Substitutions in a minibinder against a tryptophan synthase beta chain-like protein

Our target was a tryptophan synthase beta chain-like protein from Bacteroidota, or possibly one domain of it: MLIDENMLDTLSGKARTSERLRMNLNFHSGAESKSQRLLNALEVGTVVPQHRHRATGETYIVLRGALNVFFHDEQGEISATFLLNPQEGVYGVDIPQGQWHSLEVLEQGTTIFEVKDGPYTPLCGEDIR

Our starting design was a three-helix minibinder of 63 residues: MFTIDKEMYRELKDLLDERLEGSKDRSEEELDEVIREIVAEYGLSEEEKIVLMVIIDLVYLNI

Co-folded model of the target and the binder:
Amino acid sequence: MLIDENMLDTLSGKARTSERLRMNLNFHSGAESKSQRLLNALEVGTVVPQHRHRATGETYIVLRGALNVFFHDEQGEISATFLLNPQEGVYGVDIPQGQWHSLEVLEQGTTIFEVKDGPYTPLCGEDIR
Amino acid sequence: MFTIDKEMYRELKDLLDERLEGSKDRSEEELDEVIREIVAEYGLSEEEKIVLMVIIDLVYLNI
């Protein structure tokens, strides 16, 4: 399956009509996969609050658009800010296991390729702030 | 800074768990429809709708 502008445009179109203003396209077969690989189309206005994955790290690579990724400390304060924008030569961020983070989408049509360790472990309420 | 009301989270999580009981593989589009249904049925506030969407993304989907 080719990852091209047509695929990204289709996914962004779905994200724009979603209540959540975002849409995944999963390449892995399910939550049990040892490697979770997906496109995540995110539109301006989508809400991605502070959260953490206790058991896994993850990497974002930005294919187009721009977003901030914020790291947070245990008190909820921003500890680092990463502006991801390929037009500025900043292509992604690696998020360590257990790191609290949140996102702010800056451009319509923003699409990231996201890789996580698997199996996927659903978050608990204590992992979302 | 956005913070989630823990009591609201628990109530909405329980509602979603009941609504989605027995479902394994709902599409993201189907989950959007569930959001619309719950919002309309219970008259949810914007804050409640946001929490519902966050649970779907972070608990039910691989975001």

Let us begin with the site. The binder's second and third helices met a charged stretch of the target around E19, R20 and R22. Its N-terminal region and third helix covered a more hydrophobic patch, including target V47, P49 and I128, while its C-terminal tail reached target N24, K116 and Y120. All structures and binding effects here came from computation, with none measured at the bench. Each mutant was made from the best design so far, the current lead, and compared with it.

1. The first substitution was L61M, in the binder's third helix, where leucine only grazed target R20. For this binder, L61M was predicted to hinder binding. Methionine brushed target N24 instead, and although binder V59 gained a backbone hydrogen bond to target Y120, binder E28 lost its bond to the N24 backbone. The longer side chain may have disturbed that neighbourhood while adding little packing.

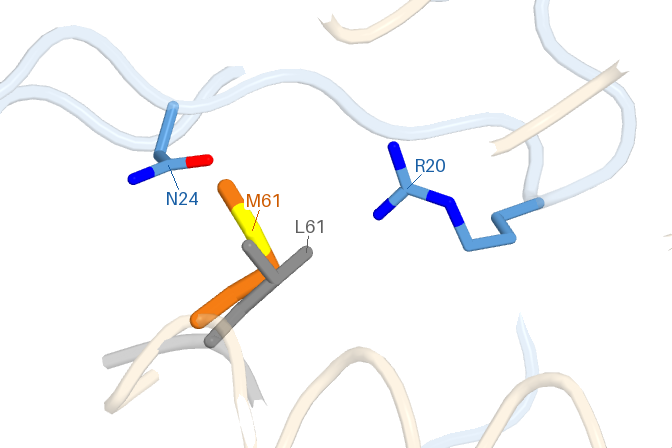
L61M near target R20 and N24, with the old side chain in gray, the new one in orange and target residues in blue. Each close-up shows one of several predicted models, with close polar atoms joined by dashes; some don't hold up in repeat predictions, and the text doesn't count them.

2. Next came I35R, M53W, N62Q and I63R together. Binder I35 and M53, in the second and third helices, both rested against target E19 and R20. In the tail, N62 hydrogen-bonded to target Q36 and K116, and I63 lay against target N24. Benchmarked against the current lead, this mutant ranked lower for predicted binding. It could not be placed reliably on the target, so we had no new contacts to interpret and no single substitution to blame.

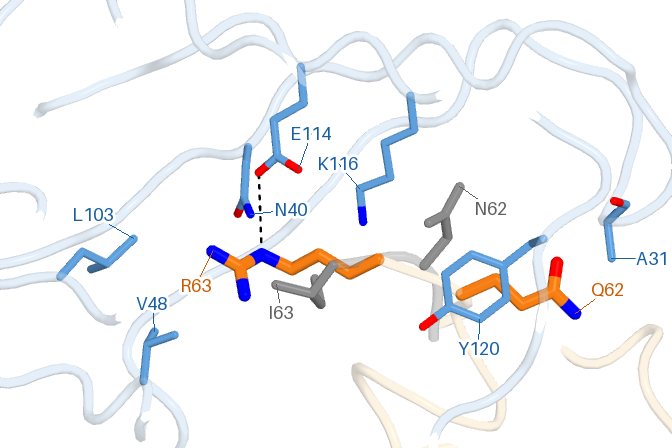
I63R and N62Q, with target residues including N40, E114, K116 and Y120.

3. L61F put an aromatic ring in place of the third-helix leucine that skimmed target R20. In the prediction, this mutant seemed to bind less strongly than the current lead. Phenylalanine packed against target N24 and hydrogen-bonded to it through its backbone, but binder E28 again lost its bond there, and binder K6 lost those to target G125 and I128. The new contacts apparently came at the expense of existing ones.

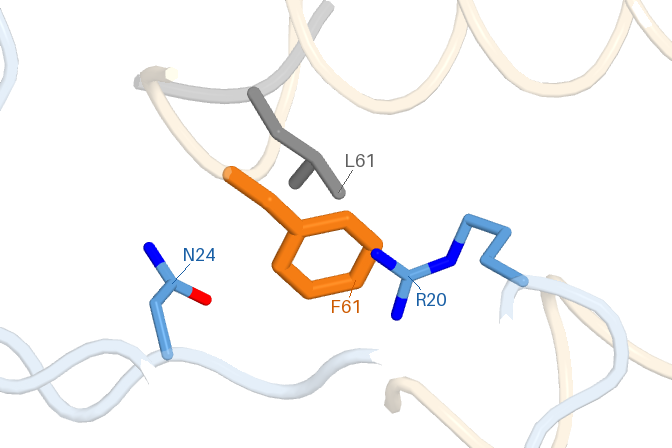
L61F beside target R20 and N24.

4. K24Y changed the loop between the binder's first two helices, where lysine had no lasting contact with the target. For this binder, K24Y was predicted to help binding, and the mutant became the current lead. Tyrosine settled against target Y120 and P122, and binder E28 gained a salt bridge to target R22. Aromatic rings pack well against proline and one another, which probably gave this loop a foothold.

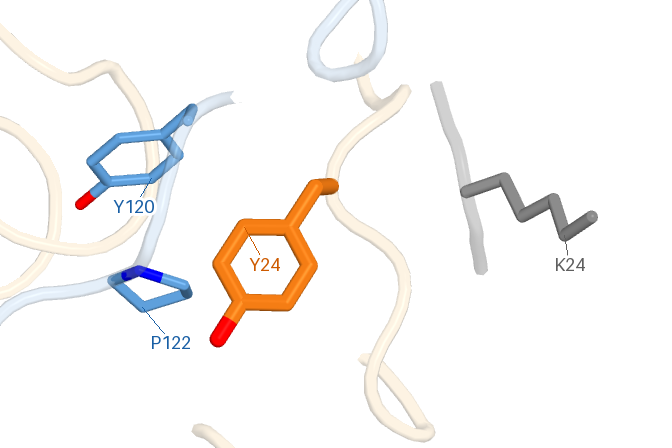
K24Y with target Y120 and P122, the old binder superimposed on the new pose.

5. E28K reversed a charge in the second helix. The glutamate had formed salt bridges with target R20 and R22 and a hydrogen bond to the backbone of target N24. Against the current lead, the mutant ranked lower for computed binding. Lysine still touched target M23 and N24 but made none of those polar interactions. A positive side chain that cannot accept hydrogen bonds was presumably a poor neighbour for the arginines.

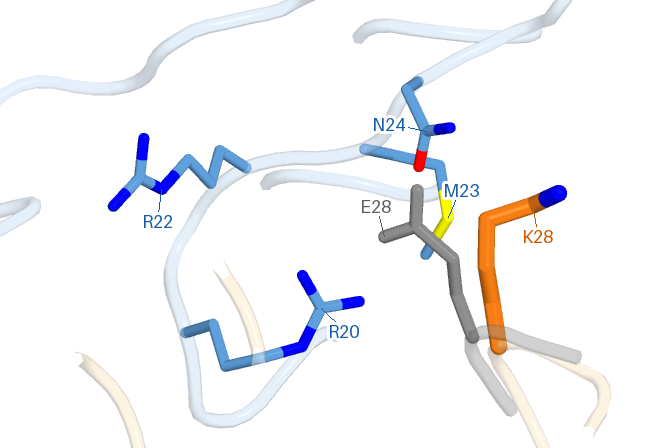
E28K among target R20, R22, M23 and N24.

6. This mutant combined K6A, D57N, L58Y and I63V. Binder K6, in the first helix, lightly touched target G125 and I128. In the third helix, D57 paired with target R20 and R22, and L58 packed against target P49, H51 and I128; the tail's I63 met target R22 and V48. As modelled, the mutant seemed to bind less strongly than the current lead. A6 had no stable contact, N57 traded salt bridges for a hydrogen bond to target R20, Y58 hydrogen-bonded to target R22, and V63 touched target N24. Binder Y24 lost its packing, which may have contributed, but the substitutions' effects could not be separated.

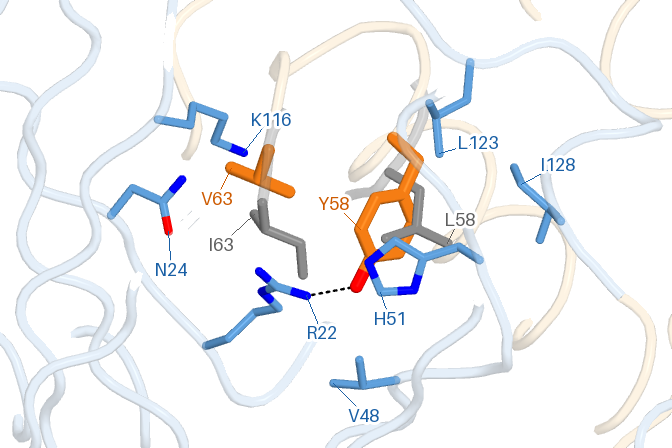
L58Y and I63V, with target residues including R22, N24, H51 and L123.

7. V54M lengthened a third-helix side chain that sat against target P49. For this binder, the substitution was computed to hinder binding. Methionine kept the P49 contact, while contacts elsewhere shifted both ways: binder I4 reached target I128, but binder D32 lost some of its hold on target S18 and E19. The local contacts did not explain the result.

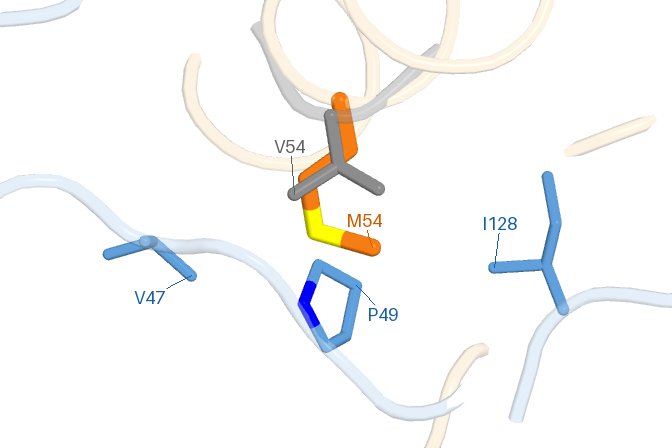
V54M with target V47, P49 and I128.

8. E29I replaced a second-helix glutamate that just reached target K14 and M23. Benchmarked against the current lead, it ranked lower for predicted binding. Isoleucine found no steady partner, and binder L61 lost a backbone hydrogen bond to target N24. Perhaps this edge position suited a polar, helix-friendly residue better than a branched hydrophobic one.

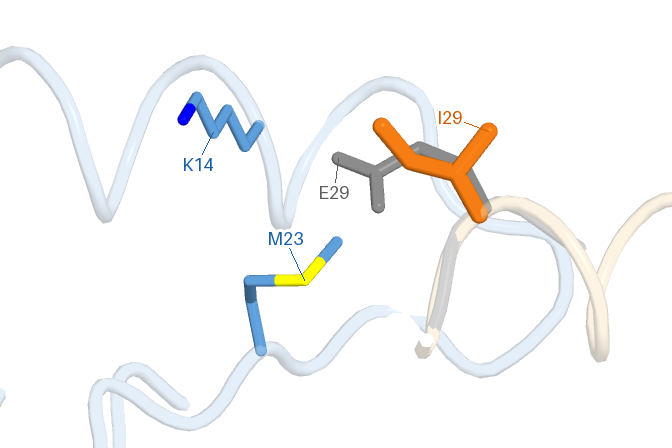
E29I near target K14 and M23.

9. M1L altered the binder's N terminus, where methionine leaned on target H72 and I78. In the prediction, the mutant seemed to bind about as strongly as the current lead, and it was not carried forward. Leucine only brushed target Q50, suggesting that the methionine's contacts had contributed little.

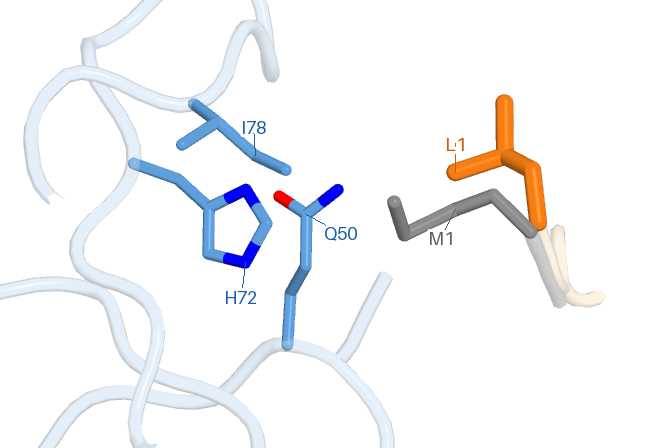
M1L with target Q50, H72 and I78.

10. L61Y returned to the end of the third helix, where the leucine's backbone now hydrogen-bonded to target N24. For this binder, L61Y was predicted to hinder binding severely. Tyrosine packed against N24 without that bond, while binder E28 lost its packing on N24 and binder Y24 its packing on target Y120. Like methionine and phenylalanine, tyrosine reaches farther than leucine and may have crowded this corner.

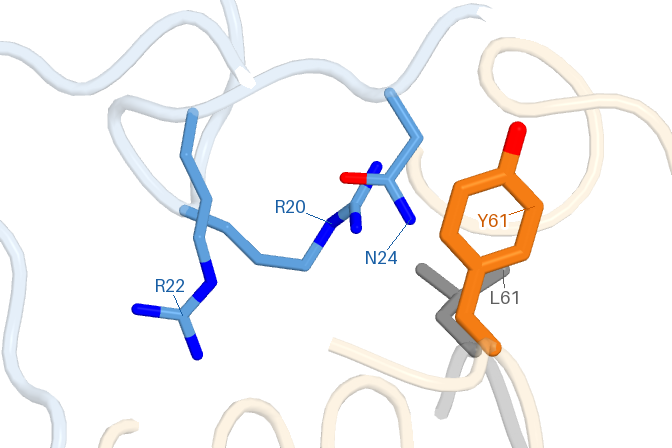
L61Y beside target R20, R22 and N24.

11. L58H changed the third-helix leucine that nestled against target P49, H51 and I128. Compared with the current lead, the mutant ranked far lower for computed binding. Histidine touched target H51, L123 and I128 and kept the backbone hydrogen bond to target Y120, but no longer met P49. A polar ring was probably a poor match for this largely hydrophobic patch.

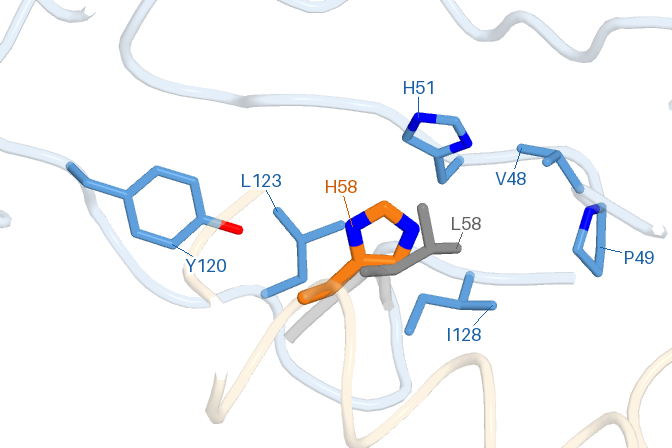
L58H, with target residues including P49, H51, L123 and I128.

12. Here R36L, K49H, N62T and I63W came together. Binder R36 and K49, in the second and third helices, each formed a salt bridge with target E19. In the tail, N62 hydrogen-bonded to target K116, and I63 touched target R22 and V48. As modelled, the mutant seemed to bind far less strongly than the current lead. Tryptophan packed broadly, reaching target N40, L42 and L103, but the salt bridges gave way to packing by L36 and a hydrogen bond from H49, and T62 let go of K116. Weaker charge pairing around E19 was one plausible cause, though it was not tested alone.

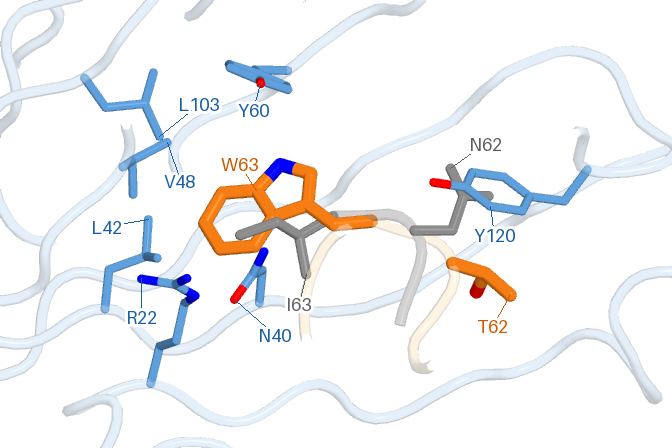
I63W and N62T, with target residues including R22, N40, L42, L103 and Y120.

13. E28N put a shorter, neutral amide in place of the second-helix glutamate that bridged target R20 and R22. For this binder, E28N was predicted to help binding, and it joined K24Y in the current lead. Asparagine hydrogen-bonded to target R20 and N24 and stayed against target M23, while binder I63 gained contacts with target N24 and N40. So a negative charge was dispensable here. Recalling E28K, we could infer that well-placed hydrogen bonds mattered more.

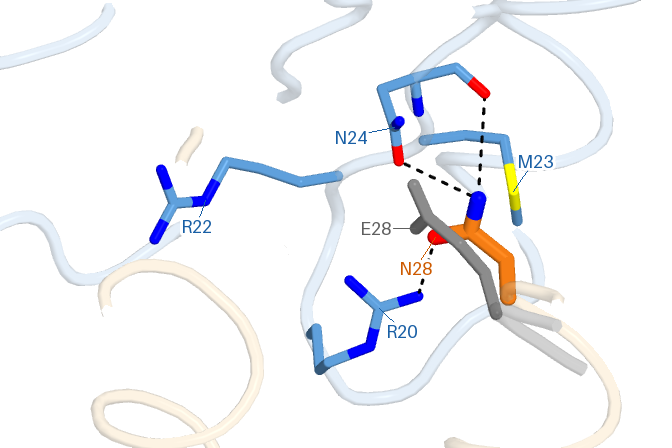
E28N among target R20, R22, M23 and N24.

14. This mutant combined I4V, D57N, N62M and I63Q. Binder I4, in the N-terminal loop, touched target P49, and D57 formed salt bridges with target R20 and R22. In the tail, N62 engaged target K116 and Y120, while I63 lay against target R22, N24, L38 and N40. Benchmarked against the current lead, the mutant ranked higher for predicted binding, and all four substitutions were carried forward. V4 added contacts with target I128 and R129, N57 hydrogen-bonded to target R20, and M62 packed against target A31 and Y120, although binder Y24 lost its packing. Q63 hydrogen-bonded to target R22, N24 and N40. An amide plausibly suited those polar neighbours better than isoleucine, but no substitution earned individual credit; D57N had also appeared in the lower-ranked sixth mutant.

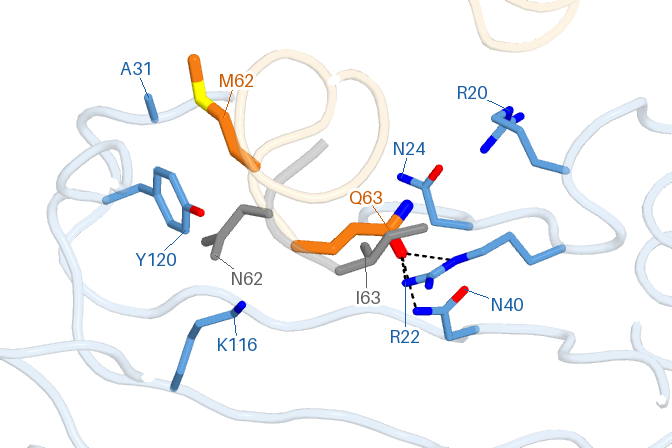
I63Q and N62M, with target residues including R22, N24, A31, N40 and Y120.

15. V34A, K49R, V51T and M53I changed the second and third helices. Binder V34 and V51 had no lasting target contact, K49 paired with target E19, and M53 rested on target E19 and R20. In the prediction, the mutant seemed to bind far less strongly than the current lead. No dependable bound arrangement emerged, so contacts could not tell us why.

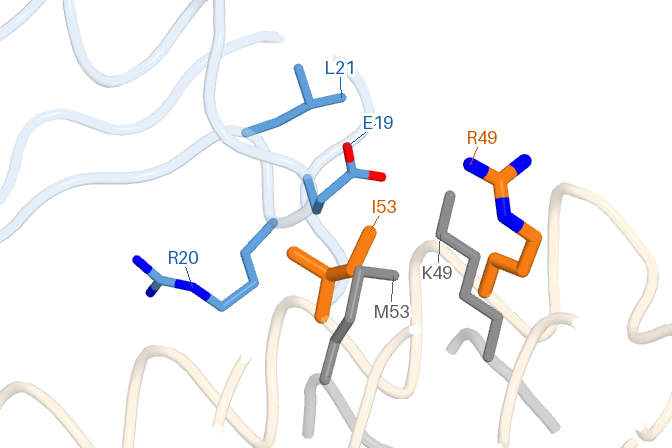
M53I and K49R with target E19, R20 and L21, the mutant superimposed on the earlier design's pose.

16. M53I was then made alone, replacing the methionine that lay across target E19 and R20. For this binder, it was predicted to hinder binding severely. Isoleucine made no sustained contact with the target, and binder Q63 lost its hydrogen bond to target N40. The shorter, branched side chain probably lacked methionine's reach, which could also account for much of the previous mutant's loss.

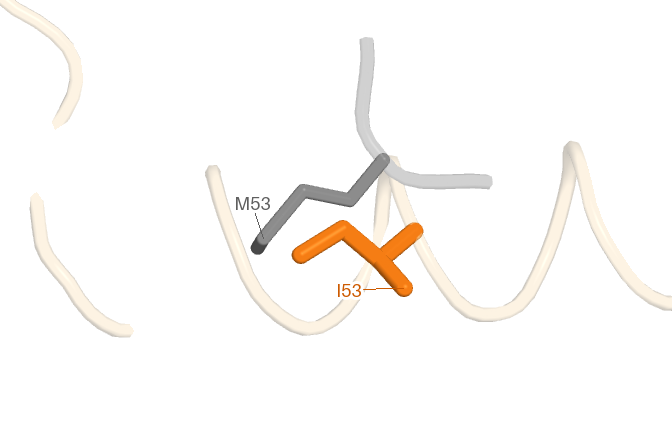
M53I, with the old binder superimposed on the new pose.

The best design was therefore the fourteenth mutant, carrying I4V, K24Y, E28N, D57N, N62M and I63Q. It ranked far above the starting design for predicted binding.

Its sequence was: MFTVDKEMYRELKDLLDERLEGSYDRSNEELDEVIREIVAEYGLSEEEKIVLMVIINLVYLMQ

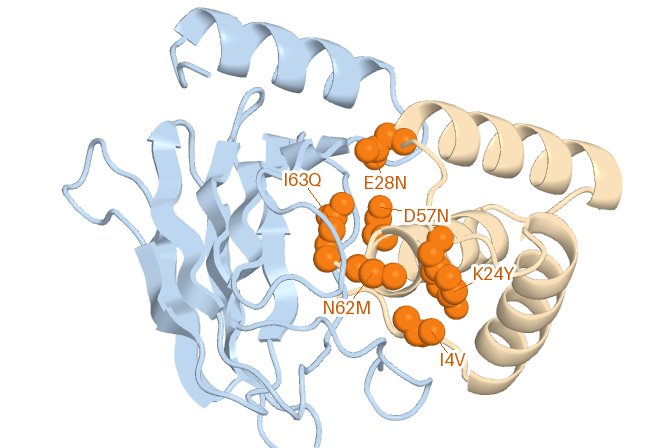
The final complex, with the target in pale blue, the binder in pale orange and side chains that differ from the start as orange spheres.

So what did this target want from a binder? Around target E19 and R20, the predictions favored a flexible methionine at binder position 53. It was accompanied by packing from binder I35 and salt bridges from binder D32, R36 and K49, though none of those was tested alone. At binder position 28, a short hydrogen-bonding amide did better than either glutamate or lysine.

On the hydrophobic patch, the predictions favored keeping the binder's aliphatic V54 and L58. The best design also had V4, N57, a hydrophobic M62 and a polar Q63, which were supported only as a group. Tyrosine at binder position 24 was favored when introduced, although its contacts did not persist in the final complex.

The predictions argued against lysine at binder position 28, isoleucine at 29, methionine at 54 and longer or aromatic replacements for L61. The single substitutions they most strongly disfavored were M53I, L58H and L61Y.